Reshaping a nanobody against molybdopterin converting factor

The starting design is a 120-residue nanobody, modelled with all three of its CDR loops against the target, molybdopterin converting factor.

Target sequence: MEIQIISFGKISEFIAHQKLEISDISNTDELKAYLETSFPLLSNMKYKLSLNKDIVQENTAISNQDTVGIMPPFSGG

Starting nanobody: QVQLQESGGGLVQPGGSLRLSCAASGLIFSEHDFSWYRQAPGKERELVATTGSSGRYTQYADSVKGRFTISRDNAKNTVSLQMNSLKPEDTAVYYCNLLAAGDRSLIDYWGQGTQVTVSS

A model of the two together, with the target as the first chain:
Amino acid sequence: MEIQIISFGKISEFIAHQKLEISDISNTDELKAYLETSFPLLSNMKYKLSLNKDIVQENTAISNQDTVGIMPPFSGG
Amino acid sequence: QVQLQESGGGLVQPGGSLRLSCAASGLIFSEHDFSWYRQAPGKERELVATTGSSGRYTQYADSVKGRFTISRDNAKNTVSLQMNSLKPEDTAVYYCNLLAAGDRSLIDYWGQGTQVTVSS
């Protein structure tokens, strides 16, 4: 399946906005593991995911053409 | 409260140039990514350009690459869009945009828009 990655803040400096082709990944927990393997800097920092603008608070299914945001923890609040 | 205010729109002939500006308030400007969108009559709003919080990341729609330049000034809390070699197809209302994290979702903040009209 193909998903759109959007990165925010300092994460955008090492993860570009891009379309990502993935297989064997069907949920946000699996995607998080994939991202930390692909971009090791994530494994050493706190970050949040969003799925189609909803902040991921529990393991959630991913569909083809979904948009995933990767962002630092909210600093303003 | 977060507020975005665009300026710099107007009427220009094909081949001309305009520089749009977006003033931002009610937030820590240097922590946020900003984008320009545009919407022509009868069309959906489309992404034009994005600048990352440090200014080191930029992205452009294919239709504007090489003609438009997004920039930001963290000292003045402004984002700019330099538009060169303007075409009639660039006619639209241009909006400054910020996508920020709320409690449970990302929230888009939009300015009121500035009209750009490219016509002979």

All structures and outcomes here come from prediction, and none has been measured in an experiment. Numbering runs sequentially along each chain, without an antibody scheme.

In CDR3, Leu99, Ala101 and Leu106 cover a largely hydrophobic patch around the target's Phe8, Met71 and Phe74, while the loop's backbone hydrogen-bonds to target Lys53 and Ile55. CDR2 lies by target Ser12, Glu13 and His17, and CDR1 reaches target Phe8, Gly9 and Ser75. Each trial makes substitutions in the template, the best nanobody so far.

Trial 1. Q: What does p.Tyr57Met + p.Ser105Asn do? The binder's Tyr57 packs on target Ser12 and His17, hydrogen-bonding to the latter, while Ser105 grazes target Lys53 to Ile55. A: Predicted binding is reduced, and the complex has no reliable pose. Losing tyrosine's ring and hydroxyl is a plausible cause, though neither substitution is tested alone.

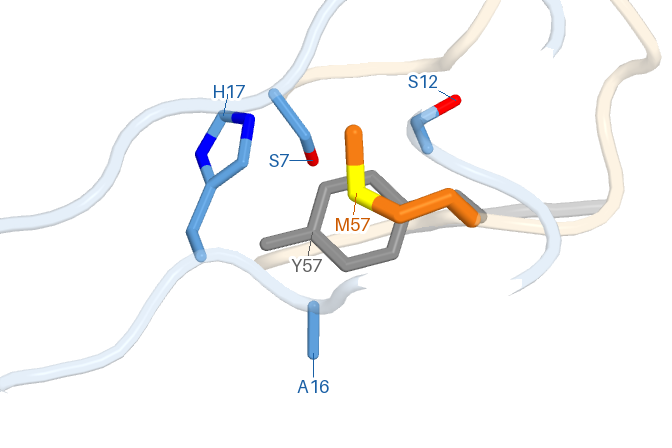
p.Tyr57Met near target Ser12, Ala16 and His17, with the old side chain gray, the new one orange and target residues blue. Only one of the repeated predictions is pictured each time, with dashes for its possible hydrogen bonds; the description keeps to bonds found in a majority of the models.

Trial 2. Q: How does p.Arg56Thr + p.Tyr57Pro + p.Asp103Ser + p.Asp108Ser fare? Besides Tyr57's contacts, this involves Asp108's salt bridge to target Lys53 and the light touches of Arg56 and Asp103. A: The result is reduced predicted binding, with uncertain placement. Serine cannot form the salt bridge and proline constrains the backbone, so either could contribute.

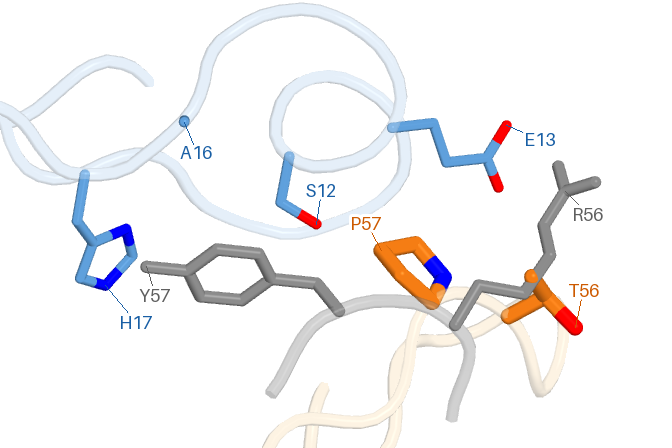
p.Tyr57Pro and p.Arg56Thr beside target Ser12, Glu13, Ala16 and His17.

Trial 3. Q: What about p.Ser54Pro + p.Ala101Leu? The binder's Ser54 hydrogen-bonds to target Glu13, and Ala101 rests on target Phe74. A: Predicted binding is reduced. No dependable pose emerges, so leucine's fit is unknown, but proline removes a hydrogen-bond donor and may distort CDR2.

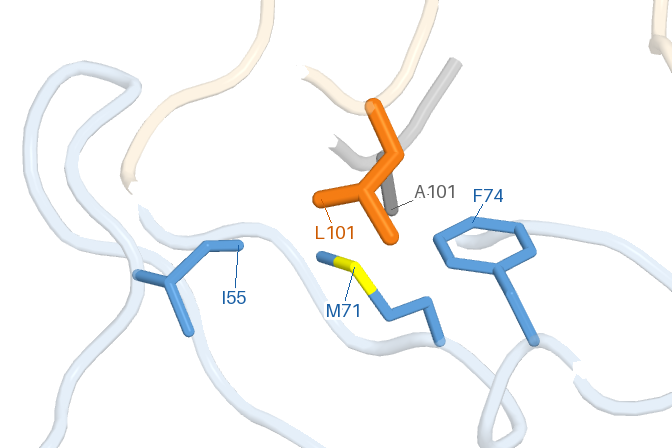
p.Ala101Leu with target Ile55, Met71 and Phe74.

Trial 4. Q: What follows from p.Ser54Asp + p.Tyr57Arg + p.Gln59Leu + p.Ser105Gly? The first three original residues supply CDR2's hydrogen bonds to target Glu13 and His17; Ser105 is peripheral. A: Predicted binding is sharply reduced, and the pose is unresolved. Aspartate may repel the target's Glu13, and both partners of His17 are replaced at once.

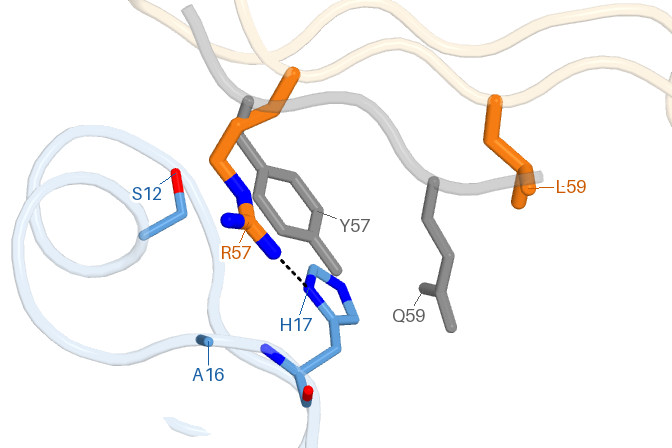
p.Tyr57Arg and p.Gln59Leu near target Ser12, Ala16 and His17.

Trial 5. Q: What is the effect of p.Gly102Thr, at a glycine that only brushes target Ile55? A: Predicted binding is essentially unchanged, so the starting design remains the template. Threonine makes the same faint contact, apparently fitting without adding much. Elsewhere, the binder's Arg56 settles against target Glu13.

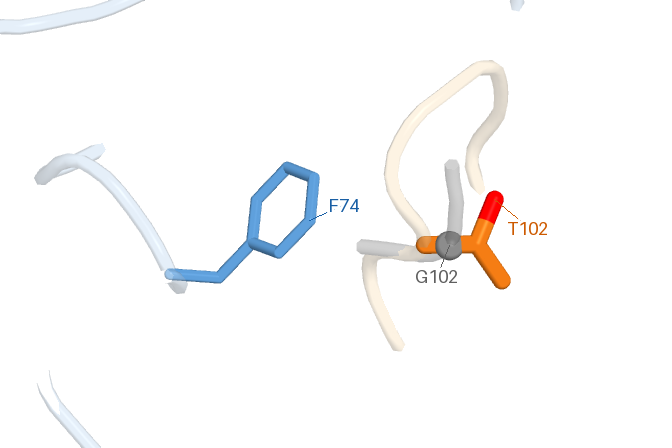
p.Gly102Thr beside target Phe74.

Trial 6. Q: How about p.Ser53Gln + p.Gln59Ser + p.Ser105Tyr + p.Leu106Val? Both serines are marginal, and Gln59 bonds to target His17. Leu106 packs on target Phe8, Ser50, Lys53 and Met71. A: This set leaves predicted binding reduced and the nanobody without a trustworthy position. Valine may be too short for that hollow, although the other substitutions could be responsible.

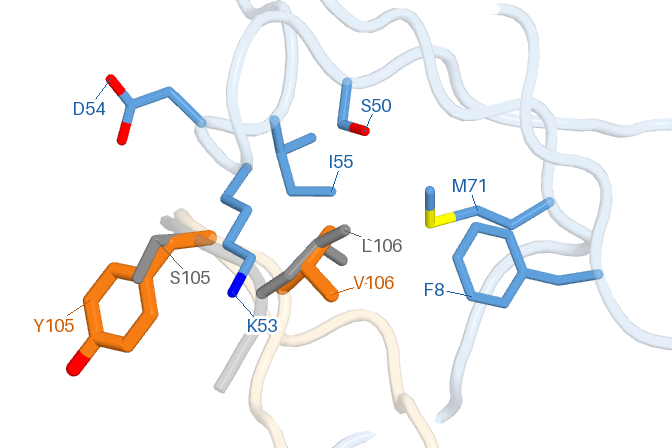
p.Leu106Val and p.Ser105Tyr among target Phe8, Ser50, Lys53, Asp54, Ile55 and Met71.

Trial 7. Q: What comes of p.Ala101Tyr + p.Gly102Thr + p.Asp103Glu + p.Arg104Trp? Ala101 touches target Phe74, and the middle pair make little contact. Arg104 bonds to target Gln57 and, backbone to backbone, to Ile55. A: Predicted binding is improved, and this becomes the template. Tyr101 spreads over target Phe8, Met71 and Phe74 and hydrogen-bonds to Pro72's backbone. Glu103 packs on target Phe74 and bonds through its backbone to Gln57, while Trp104 keeps the Ile55 link. Fuller coverage of the hydrophobic patch probably outweighs the hydrogen bonds lost from the binder's Glu31, Gln59 and old Arg104, but the credit belongs to the set.

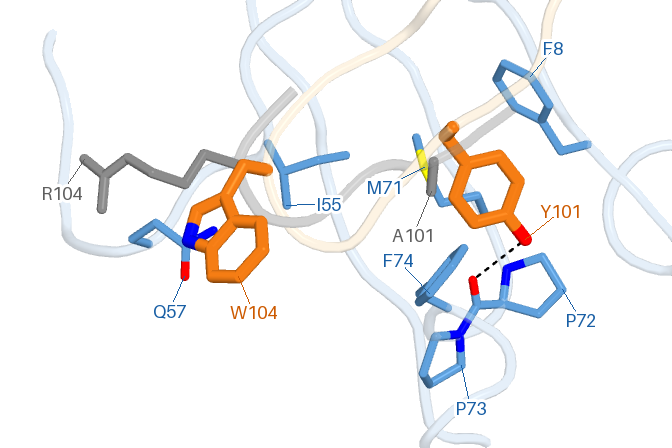
p.Ala101Tyr and p.Arg104Trp with target Phe8, Ile55, Gln57, Met71, Pro72 and Phe74.

Trial 8. Q: What does p.Arg56Gly do, given that the arginine now leans on target Glu13? A: Predicted binding stays about level, and the template keeps Arg56. Glycine makes no lasting contact, suggesting that this packing contributes little.

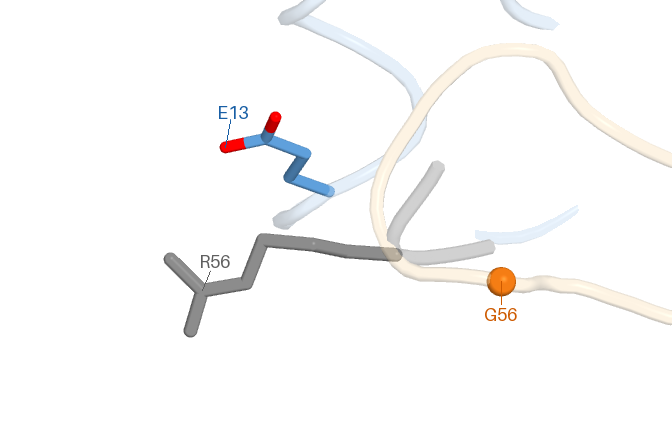
p.Arg56Gly next to target Glu13.

Trial 9. Q: How does p.Glu31Ile + p.Leu106Ile turn out? The binder's Glu31 now lacks a steady partner, while Leu106 sits against target Phe8, Ser50, Lys53 and Met71. A: The pair gives improved predicted binding and is carried forward. Ile31 packs on target Pro72. Ile106 keeps leucine's contacts except Met71, including a backbone bond to Lys53, while the binder's Ser54 loses its bond to Glu13. Trading an idle charge for nonpolar contact may explain the gain, though the two effects are not separated.

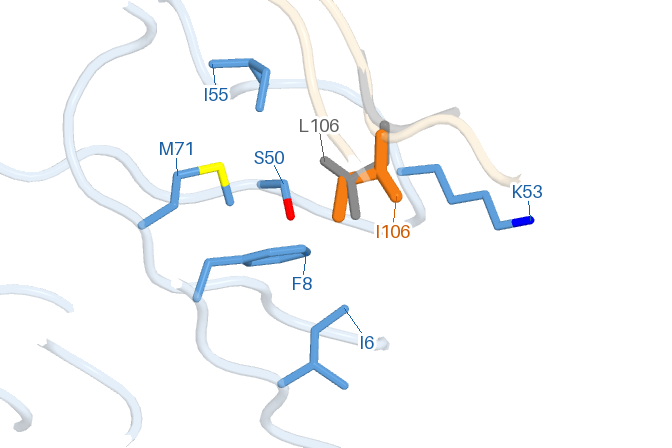
p.Leu106Ile among target Ile6, Phe8, Ser50, Lys53, Ile55 and Met71.

Trial 10. Q: What happens with p.Ile31Gly + p.Leu99Lys + p.Ser105Val + p.Ile106Phe? Ile31 meets target Pro72, Leu99 and Ile106 both meet target Phe8, and Ser105 barely participates. A: Predicted binding is greatly reduced, with no credible pose. Glycine gives up packing and phenylalanine may crowd its site, but no single substitution can be blamed.

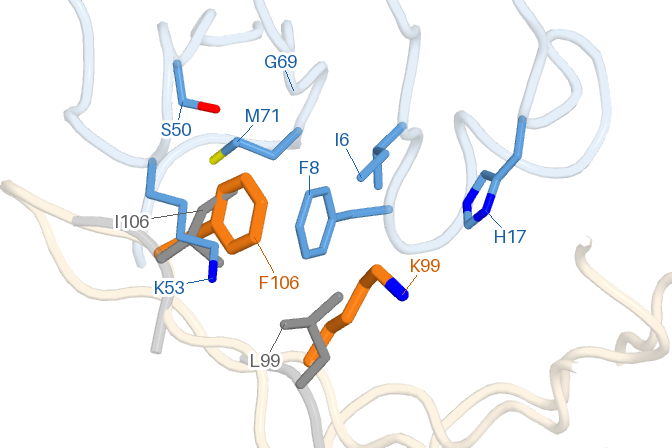
p.Ile106Phe and p.Leu99Lys near target Ile6, Phe8, Ser50, Lys53 and Met71.

Trial 11. Q: And p.Ile31Trp + p.Arg56Thr + p.Tyr57Arg + p.Tyr101Ser? Ile31 and Tyr101 lie on the hydrophobic patch, Arg56 now forms a salt bridge with target Glu13, and Tyr57 covers target Ser12, Ala16 and His17. A: Predicted binding is again much reduced, and the arrangement is uncertain. Removing both tyrosines probably weakens two separate parts of the interface.

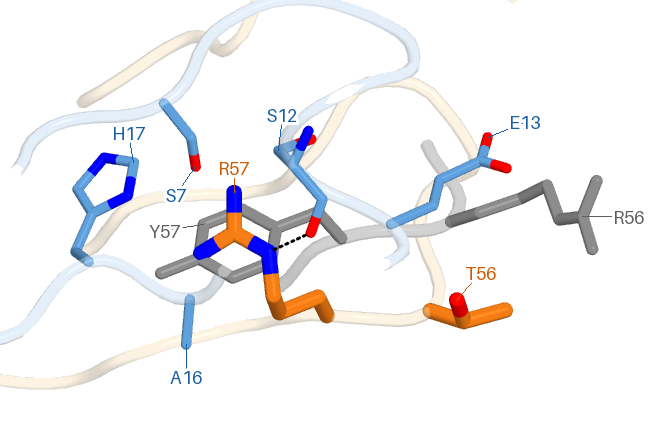
p.Tyr57Arg and p.Arg56Thr by target Ser12, Glu13, Ala16 and His17.

Trial 12. Q: What does p.Thr102Ile change, where threonine just skims target Ile55 and Phe74? A: On its own, it leaves predicted binding heavily reduced and the pose in doubt. Such slight contacts do not explain this. Since glycine and threonine are both tolerated, the larger, nonpolar isoleucine may disturb the loop's shape.

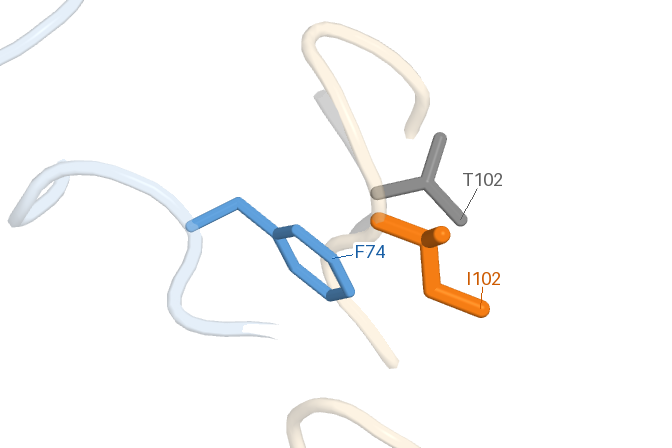
p.Thr102Ile laid onto the template's pose, beside target Phe74.

Trial 13. Q: What about p.Ile106Pro? The isoleucine packs on target Phe8, Ser50 and Lys53, and pairs with Lys53's backbone. A: Predicted binding is steeply reduced, and no firm pose is found. Proline lacks the backbone NH of leucine and isoleucine and has less reach, so it likely disrupts both pairing and packing.

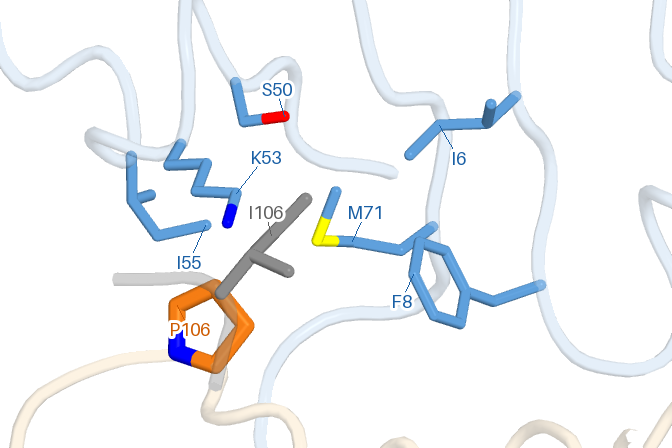
p.Ile106Pro laid onto the template's pose, among target Phe8, Ser50, Lys53 and Met71.

Trial 14. Q: How does p.Ser54Ile + p.Tyr101Arg + p.Glu103Arg + p.Ser105Thr perform? Tyr101 and Glu103 both pack on target Phe74, while the serines scarcely touch the target. A: Predicted binding is reduced by a wide margin, without a convincing pose. Two positive charges may be a poor match for this hydrophobic surface.

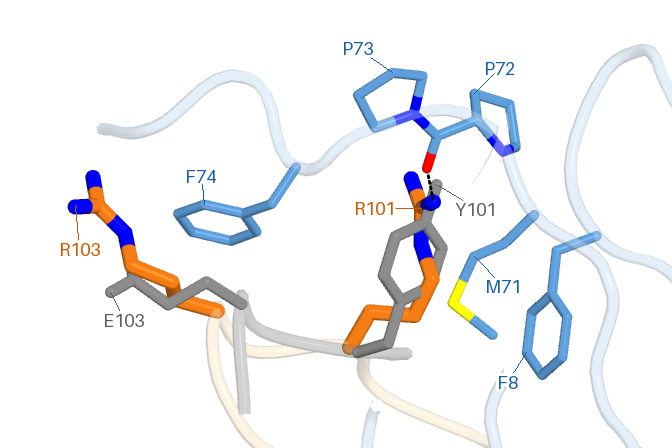
p.Tyr101Arg and p.Glu103Arg near target Phe8, Met71, Pro72 and Phe74.

Trial 15. Q: What results from p.Asp33Met + p.Tyr101Ser? Asp33 now only grazes target Ser7, Phe8 and His17, whereas Tyr101 spans target Phe8, Met71 and Phe74. A: Predicted binding is strongly reduced, and placement is unclear. Serine cannot cover what the ring does, though methionine may also cost something.

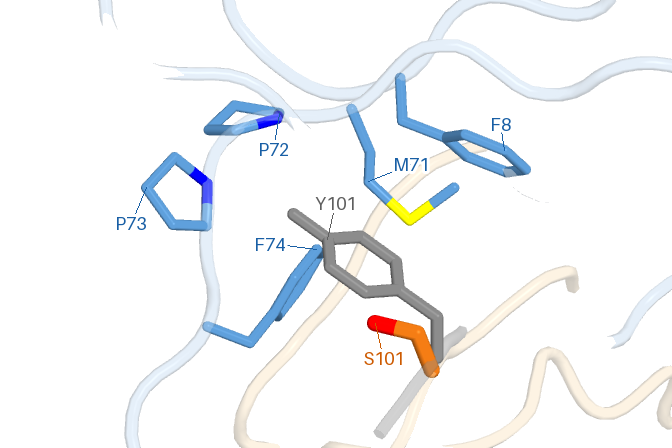
p.Tyr101Ser with target Phe8, Met71, Pro72 and Phe74.

Trial 16. Q: What does p.Phe29Met + p.Ile31Val + p.Tyr101Phe + p.Glu103Trp bring? Phe29 brushes target Phe74, Ile31 and Tyr101 contact target Pro72, and Glu103 touches target Gln57 and Phe74. A: It brings greatly reduced predicted binding and no settled pose. Phenylalanine lacks the hydroxyl that probably bonds to Pro72, and tryptophan adds considerable bulk, but the cause is not isolated.

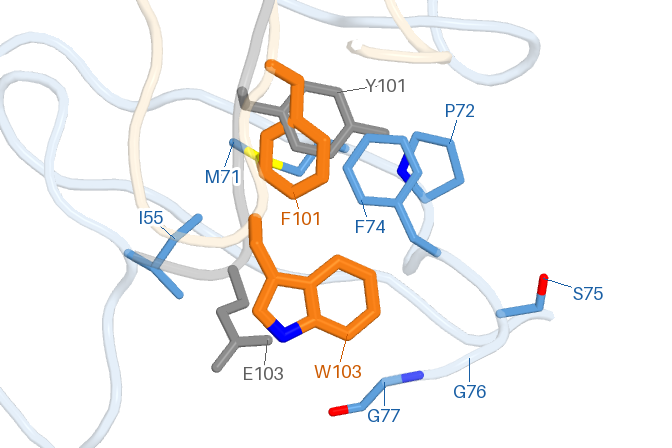
p.Tyr101Phe and p.Glu103Trp near target Ile55, Met71, Pro72 and Phe74.

Trial 17. Q: What does p.Leu99Lys do alone, replacing a leucine that packs on target Phe8? A: Predicted binding is improved, and Lys99 joins the template. It still packs on Phe8, so the contacts do not explain the gain. Lysine's carbon chain may stand in for leucine while its charge interacts with the ring. The loss in trial 10 therefore probably involves the accompanying substitutions.

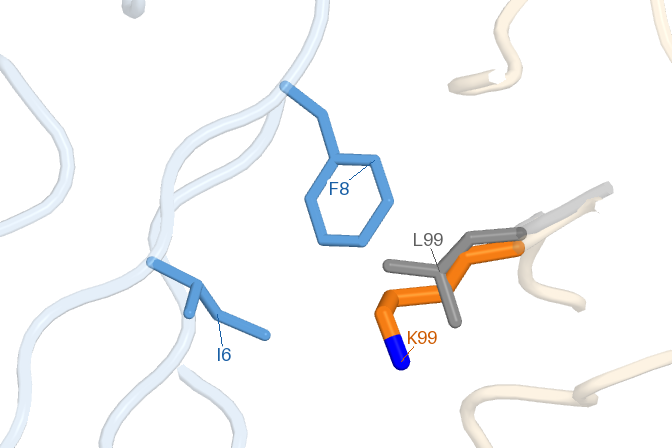
p.Leu99Lys beside target Ile6 and Phe8.

Trial 18. Q: How does p.Asp33Arg fare, at an aspartate lightly touching target Ser7, Phe8 and His17? A: Predicted binding is severely reduced, and the pose becomes unreliable. The old contacts reveal little about why. A long side chain may not fit here, which would also be consistent with methionine in trial 15.

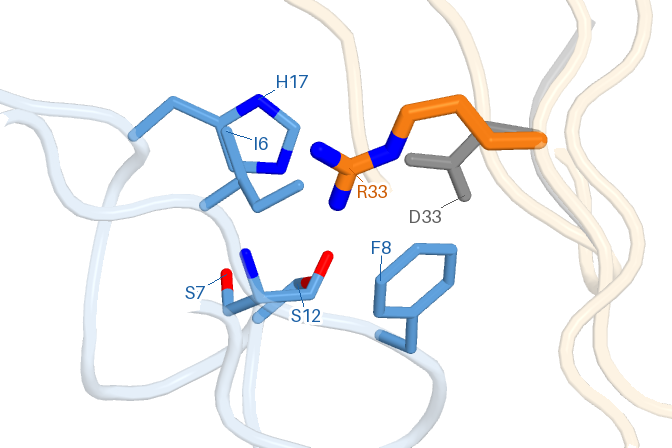
p.Asp33Arg laid onto the template's pose, near target Ser7, Phe8, Ser12 and His17.

The best design is the template from trial 17, with a confidently modelled interface and predicted binding much improved over the start. It carries p.Glu31Ile + p.Leu99Lys + p.Ala101Tyr + p.Gly102Thr + p.Asp103Glu + p.Arg104Trp + p.Leu106Ile.

Final nanobody: QVQLQESGGGLVQPGGSLRLSCAASGLIFSIHDFSWYRQAPGKERELVATTGSSGRYTQYADSVKGRFTISRDNAKNTVSLQMNSLKPEDTAVYYCNLKAYTEWSIIDYWGQGTQVTVSS

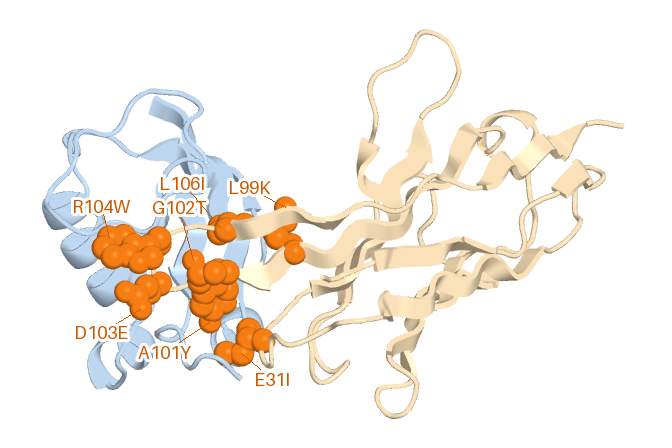
The whole final complex, with the target pale blue, the binder pale orange and side chains that differ from the start as orange spheres.

So what does this target want? The predictions favor covering its Phe8, Met71, Pro72 and Phe74. On the binder, that means a ring with a hydroxyl at 101, branched aliphatic side chains at 31 and 106, and lysine over leucine at 99. They also favor keeping CDR3's backbone bonds, from Glu103, Trp104 and Ile106 to target Gln57, Ile55 and Lys53 respectively.

Around that core, the final model has the binder's Tyr57 and Gln59 bonded to target His17, and Asp108 in a salt bridge with target Lys53. Arg56 pairs with target Glu13, though it appears dispensable in an earlier template. Every variant replacing Tyr57 or Tyr101 has reduced predicted binding, always alongside other substitutions. The clearest things to avoid, each tested alone, are proline at binder position 106, isoleucine at 102 and arginine at 33. The last two suggest that even a position with little target contact can be particular about its side chain.